Side-chain substitutions in a minibinder against MutT

The starting design was a helical minibinder of 74 residues, modelled against a Sporolactobacillaceae protein annotated as DNA mismatch repair protein MutT. Every structure and change in binding described here was computed, not measured.

Target sequence: MIRVDVAYAIILDEKQEKILMVENNRGNHNEWSLPGGEREKGETLEEAVTREVQEETGLAVEVGDVFSVNETFLDEQTHALFITMWANITGGTQEIQRPEEILAIEWKSLEEADRLMPYFPNGISALIQKHSNAVYHFESKV

Starting binder: DRVRRLVDEALRKYPAIDAGTAERYMRNLDDLAGADPDELFEAFREIAAALSDEDLRDFRREYPVPMGLGYRRR

Computed backbone of the complex, before any changes:
Amino acid sequence: MIRVDVAYAIILDEKQEKILMVENNRGNHNEWSLPGGEREKGETLEEAVTREVQEETGLAVEVGDVFSVNETFLDEQTHALFITMWANITGGTQEIQRPEEILAIEWKSLEEADRLMPYFPNGISALIQKHSNAVYHFESKV
Amino acid sequence: DRVRRLVDEALRKYPAIDAGTAERYMRNLDDLAGADPDELFEAFREIAAALSDEDLRDFRREYPVPMGLGYRRR
Repeated sequence: MIRVDVAYAIILDEKQEKILMVENNRGNHNEWSLPGGEREKGETLEEAVTREVQEETGLAVEVGDVFSVNETFLDEQTHALFITMWANITGGTQEIQRPEEILAIEWKSLEEADRLMPYFPNGISALIQKHSNAVYHFESKV
Repeated sequence: DRVRRLVDEALRKYPAIDAGTAERYMRNLDDLAGADPDELFEAFREIAAALSDEDLRDFRREYPVPMGLGYRRR
């Protein structure tokens, strides 16, 4: 069984009315998602989110607590966790870094985000409104 | 069959949804291993465009899409 961890970032604007999203080029279709991607070997979840946000959007972030975890089997041999983390912008300039993979970076209303991401059962807006979180704490590598 | 029951239930509860759209959505949702993610997401967007915010919230709670559907590893 192959284990895959995918790390995403929830980044809200100052008024907490909009969420940062990226439009992905998937080859045969385009798809809006949160910024993020697969955690690489040896990375913490914080490192994966920080790297993916920078690589996709040019922004620097401080990573907070876990927003949500989704668990699925992508196929018979691949078990995936999708870990979505809160994050706040600390620097950088919003700019597409990988134009062959990322077609756009936009701040979407929470209503639009709900329509673009069908996989949150009550909508991502409802989870944001109730401040969904769990403590994230990196202890150490041993 | 199970897909027909799901479609009939959804159209009764949410009459604004197009019947063909509901069928594409429920068919893919009922057999995730054989699902076409592009078809499923397109059907979802059509449903989302047809429903009020309140009805859409109820619809997605009742007929949820798995997060990993269509995810492509690089």

The binder's third and fourth helices lay against the target stretch from E111 to G123, with binder D38 reaching the target loop at N28 and H29. Its tail crossed the target's strands, placing binder M67, Y71 and R73 near target V4, V6, Y8, E38 and F82. This design served as the current lead until a mutant outranked it.

The model suggested that D38->Q/R74->Y left affinity about where it was, and the lead stood. Binder Q38 still rested on target H29 but lost aspartate's hydrogen bonds to N28 and H29. At the tail's end, Y74 removed a positive charge near target R26 and made no steady contact. Loss and relief may have cancelled.

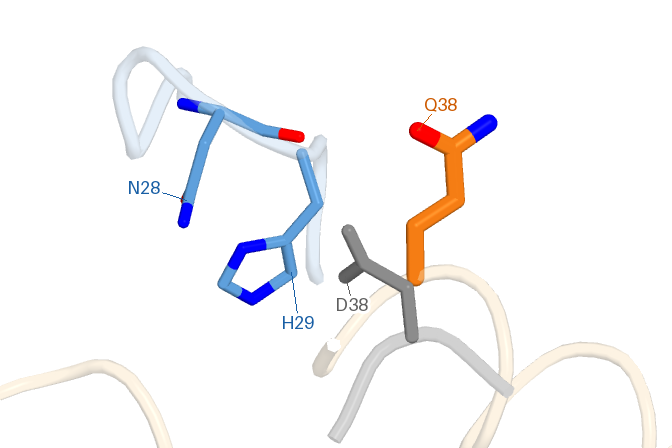
D38->Q near target N28 and H29, with the old side chain gray, the new one orange and target residues blue. Here and below, any dashes link polar atoms that lie close in one sampled model; the discussion ignores those that don't recur across predictions.

With D38->R/V65->D in place, the binder was predicted to underperform the current lead, and it had no reliable pose. Binder V65 had lain against target P118, a nonpolar contact that probably suited aspartate poorly, while arginine reversed the charge facing target H29.

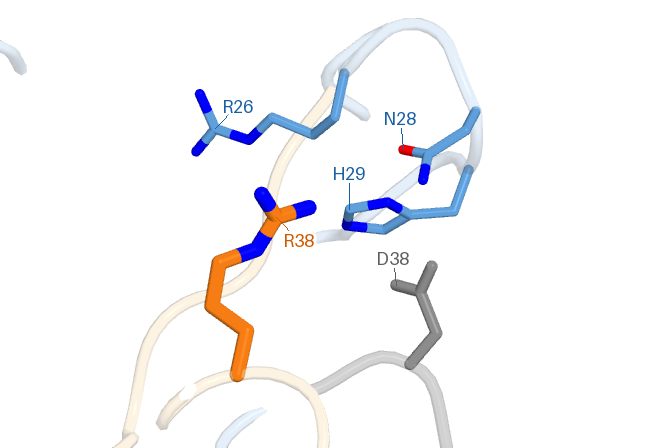
D38->R, laid onto the earlier design's pose, near target R26, N28 and H29.

With A48->R/D53->K/Y71->I, the binder likely ranked below the current lead. Its placement was uncertain. Positive charges now replaced binder A48, beside target R115, and D53, beside target E111. Isoleucine also lacked the ring with which Y71 had covered target V6, L74 and F82, and the hydroxyl that could bond to E38.

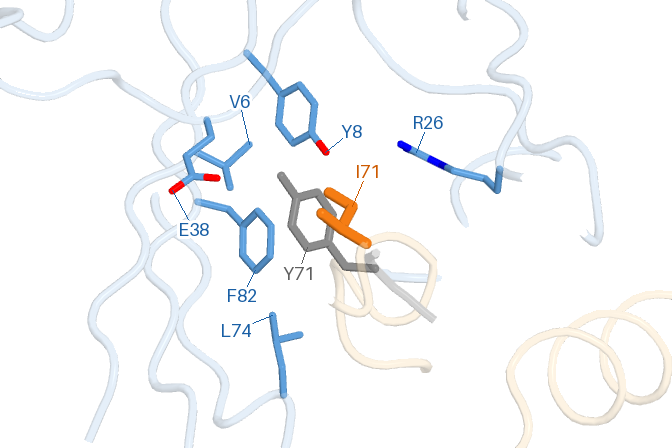
Y71->I near target V6, E38, L74 and F82.

In predicted binding, the F44->A/R61->M variant was essentially unchanged, and it was not kept. Alanine in the third helix still touched target P118 but no longer R115. Binder M61 lay against target P121 without the earlier backbone hydrogen bond. The phenyl ring at 44 thus seemed dispensable in this combination.

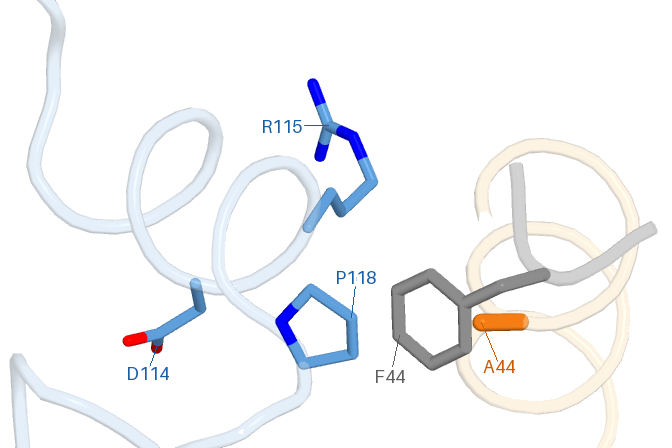
F44->A near target D114, R115 and P118.

The model suggested that A48->Q/R73->K lowered affinity, and it could not place the binder confidently. Glutamine added bulk where alanine had met target R115. Lysine kept the charge of binder R73, which had touched target V4 and paired with E38, but offered different reach and bonding geometry.

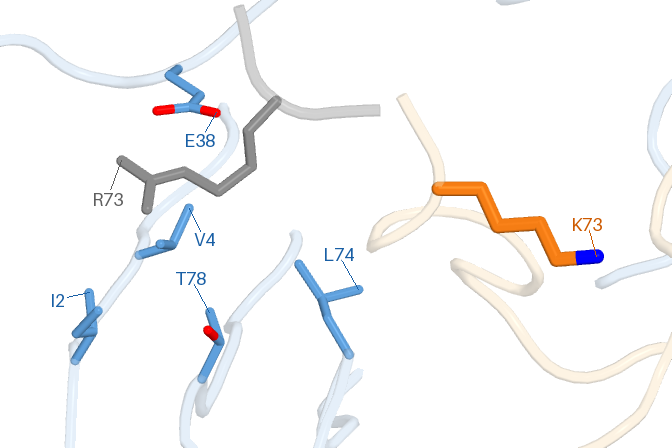
R73->K, laid onto the earlier design's pose, near target V4 and E38.

With F41->Y/F44->Y in place, the binder was predicted to outperform the current lead by a wide margin, and it became the new lead. Both phenylalanines had rested on target P118. Y44 kept that contact and gained a hydrogen bond to the target's R115 backbone, while Y41 only grazed P118 and Y119. A ring carrying a hydroxyl plausibly suited a proline flanked by exposed backbone, though neither substitution was tested alone.

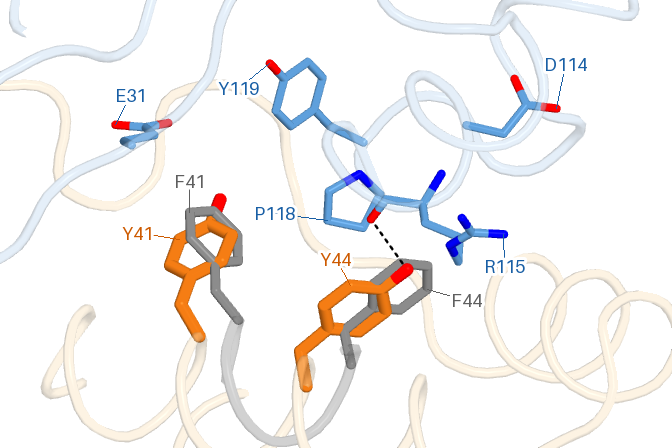
F41->Y/F44->Y near target R115, P118 and Y119.

With D38->E/R72->A, the binder likely ranked below the current lead. The longer acid touched target H29 without hydrogen bonding to it or N28. In the tail, A72 traded a bond to the target's R26 backbone for contact with L74. Binder Y44 also lost its bond to target R115, so the cost may have been spread out.

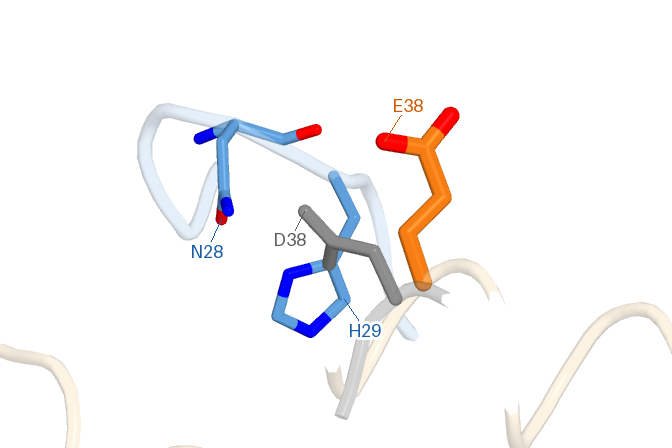
D38->E near target N28 and H29.

Predicted binding of the Y44->R/P66->G variant was severely impaired, with no dependable pose. Arginine replaced the ring on target P118 and put a positive charge near R115. Binder P66 had only brushed target Y119, but glycine may have loosened the tail.

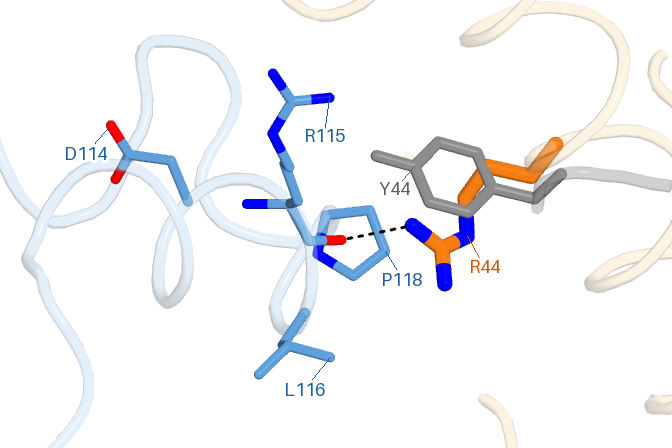
Y44->R near target R115, L116 and P118.

The model suggested that D38->N/Y44->E/Y71->W/R74->Y reduced affinity, and the pose shifted. Binder N38 bonded to target H29 but not N28, and E44 lost the bond to the target's R115 backbone. W71 reached target V4 but gave up F82 and the hydrogen bond to E38. Y74 lay against target R26 and H29, replacing this lead's salt bridges to E40 and E52. Together, the lost polar contacts probably outweighed the new packing.

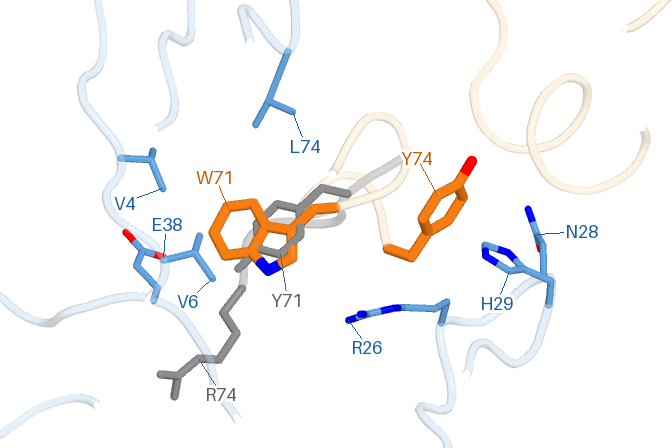
Y71->W/R74->Y near target V4, V6, R26, H29, E38 and L74.

With Y44->E/L56->D in place, the binder was predicted to fall far short of the current lead, and no pose was trustworthy. Binder Y44 had covered target P118, and L56, in the fourth helix, had leaned on R115. Although acids might seem natural partners for arginine, this patch apparently favored nonpolar contact.

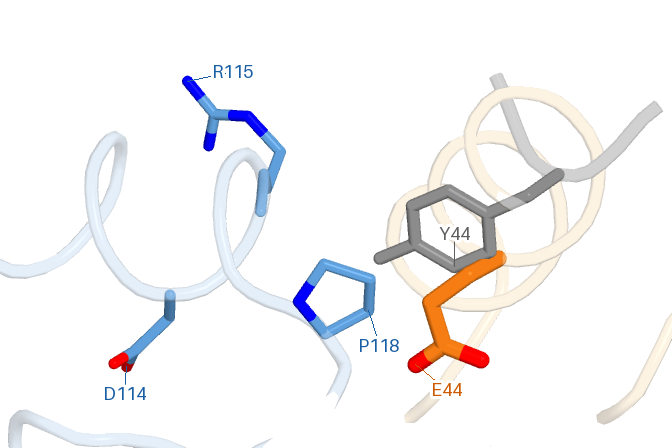
Y44->E near target D114, R115 and P118.

With D30->E/G68->R/Y71->F, the binder likely ranked far below the current lead. Its position was unresolved. Binder D30 had made no steady contact, but G68 had skimmed target L74 and F82, where arginine may not have fitted. Phenylalanine at 71 could not hydrogen bond to target E38.

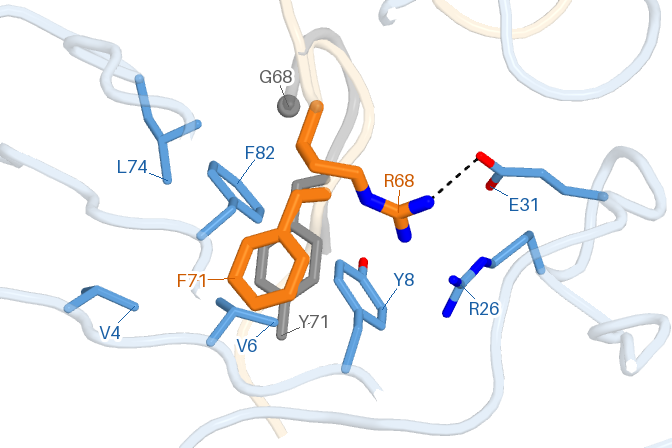
G68->R/Y71->F near target V6, L74 and F82.

In predicted binding, the R45->M/D53->N/G70->A variant was greatly improved, and it took over as lead. Binder M45 and A70 gained nonpolar contacts with target L116 and Y119, respectively, where their predecessors had no steady partner. D53 had paired with target R115 but sat near the like-charged E111, whereas neutral N53 hydrogen bonded to both. Binder Y41 also settled onto target E31 and P118 and bonded to the L116 backbone. Any of these could have contributed, and the gain came despite binder R73 losing its salt bridge to target E38.

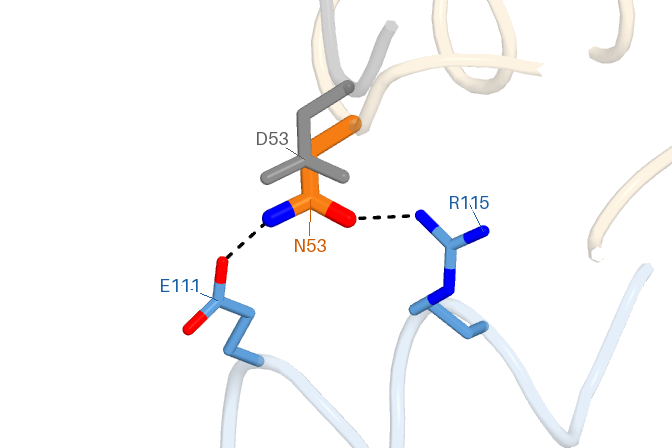
D53->N near target E111 and R115.

The model suggested that D38->R/Y41->E/A48->S/G68->R sharply lowered affinity, leaving no convincing pose. Glutamate removed the ring of binder Y41 and put an acid near target E31. Serine altered binder A48, whose backbone had bonded to target R115, and the arginines added bulk near target H29 and F82. No single cause could be separated out.

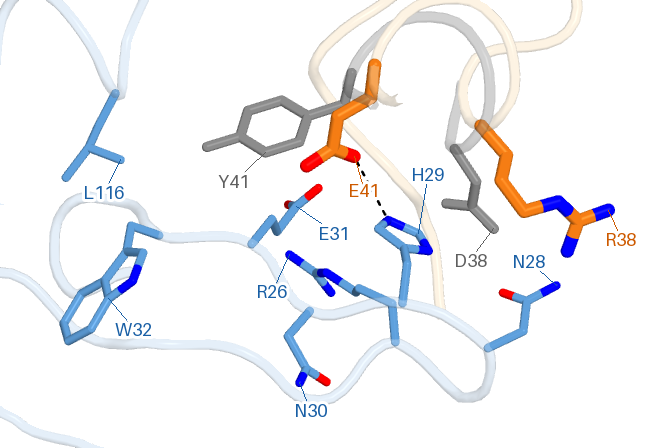
D38->R/Y41->E near target H29, E31 and L116.

With D38->R/Y41->R/Y71->F in place, the binder was predicted to trail the current lead badly. Binder R38 gained a bond to the target's N28 backbone, but R41 kept only its contact with E31, losing H29, P118 and the L116 backbone. F71 no longer met target E38 or L74. Losing both tyrosines' contacts probably outweighed the new bond.

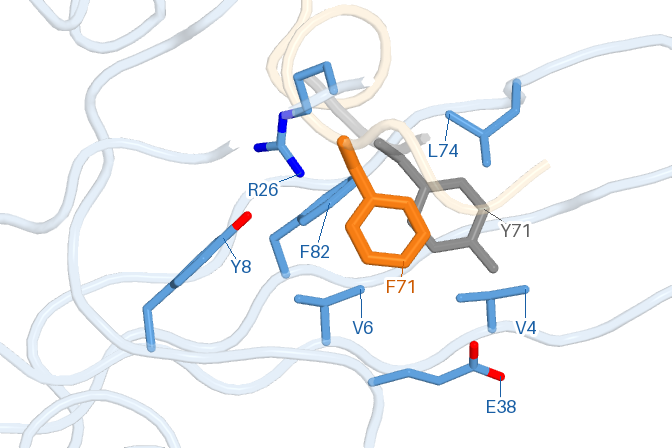
Y71->F near target V4, V6, E38, L74 and F82.

With R5->E/A50->K/L51->F/Y63->F, the binder likely ranked above the current lead, and it replaced it. Binder positions 5, 50 and 63 had no steady target contact before or after, and F51 kept leucine's backbone bond to target R115. Binder E42 gained a hydrogen bond to target H29, but the substituted residues' own contacts did not explain the improvement.

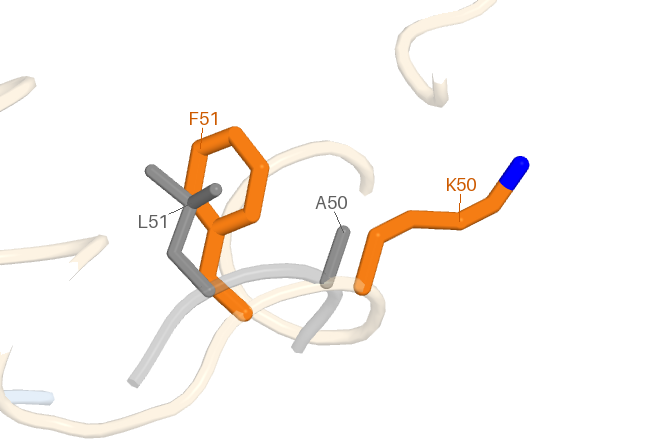
A50->K/L51->F, with no target residue close enough to be drawn.

Predicted binding of the L32->Y/R73->N variant was impaired. Tyrosine, in a binder loop, pressed on target L74, which leucine had only grazed. N73, however, gave up the salt bridge that arginine had by now formed with target D75. Binder Y41 also lost target P118, and E42 its bond to H29, so the extra packing apparently did not compensate.

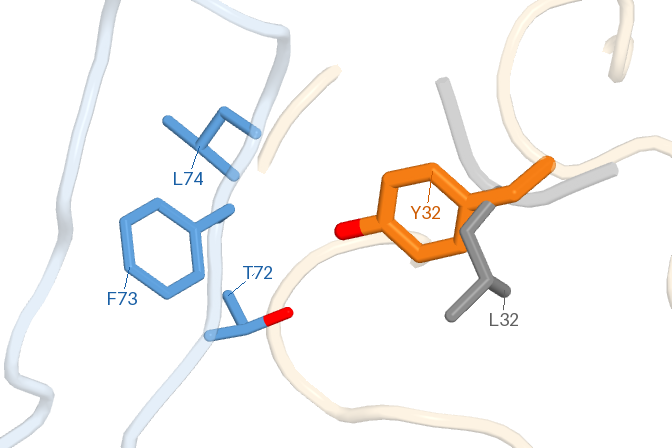
L32->Y near target T72, F73 and L74.

The best design overall carried R5->E/F41->Y/F44->Y/R45->M/A50->K/L51->F/D53->N/Y63->F/G70->A. It had a confidently modelled interface and was predicted to bind far better than the start.

Final binder: DRVRELVDEALRKYPAIDAGTAERYMRNLDDLAGADPDELYEAYMEIAAKFSNEDLRDFRREFPVPMGLAYRRR

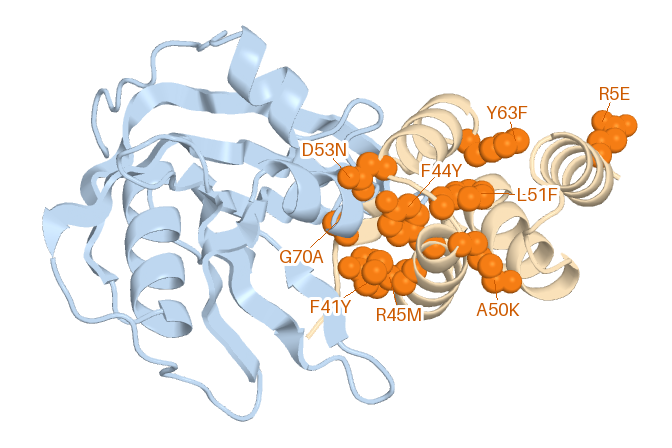
The whole final complex, with the target pale blue, the binder pale orange and side chains that differ from the start as orange spheres.

Since substitutions always came in groups, the preferences for single positions remained inferences. Around target R115, L116 and P118, the predictions favored tyrosines at binder 41 and 44, combining ring contact with hydrogen bonds to backbone. Nearby they favored small A48, nonpolar L56 and V65, and a neutral amide at 53 between target E111 and R115, with binder R60 bonding to the target's backbone. Over the target's strands and Y119, they favored nonpolar M67 and A70, tyrosine at 71 to cover V6 and F82 while bonding to E38, and arginine at 73 near an acidic partner. Facing target H29, no replacement for aspartate at 38 appeared in an improved mutant.

The predictions argued against charged residues at binder 41, 44, 56 and 65, arginine at 38 or 68, larger side chains at 48, and replacing Y71.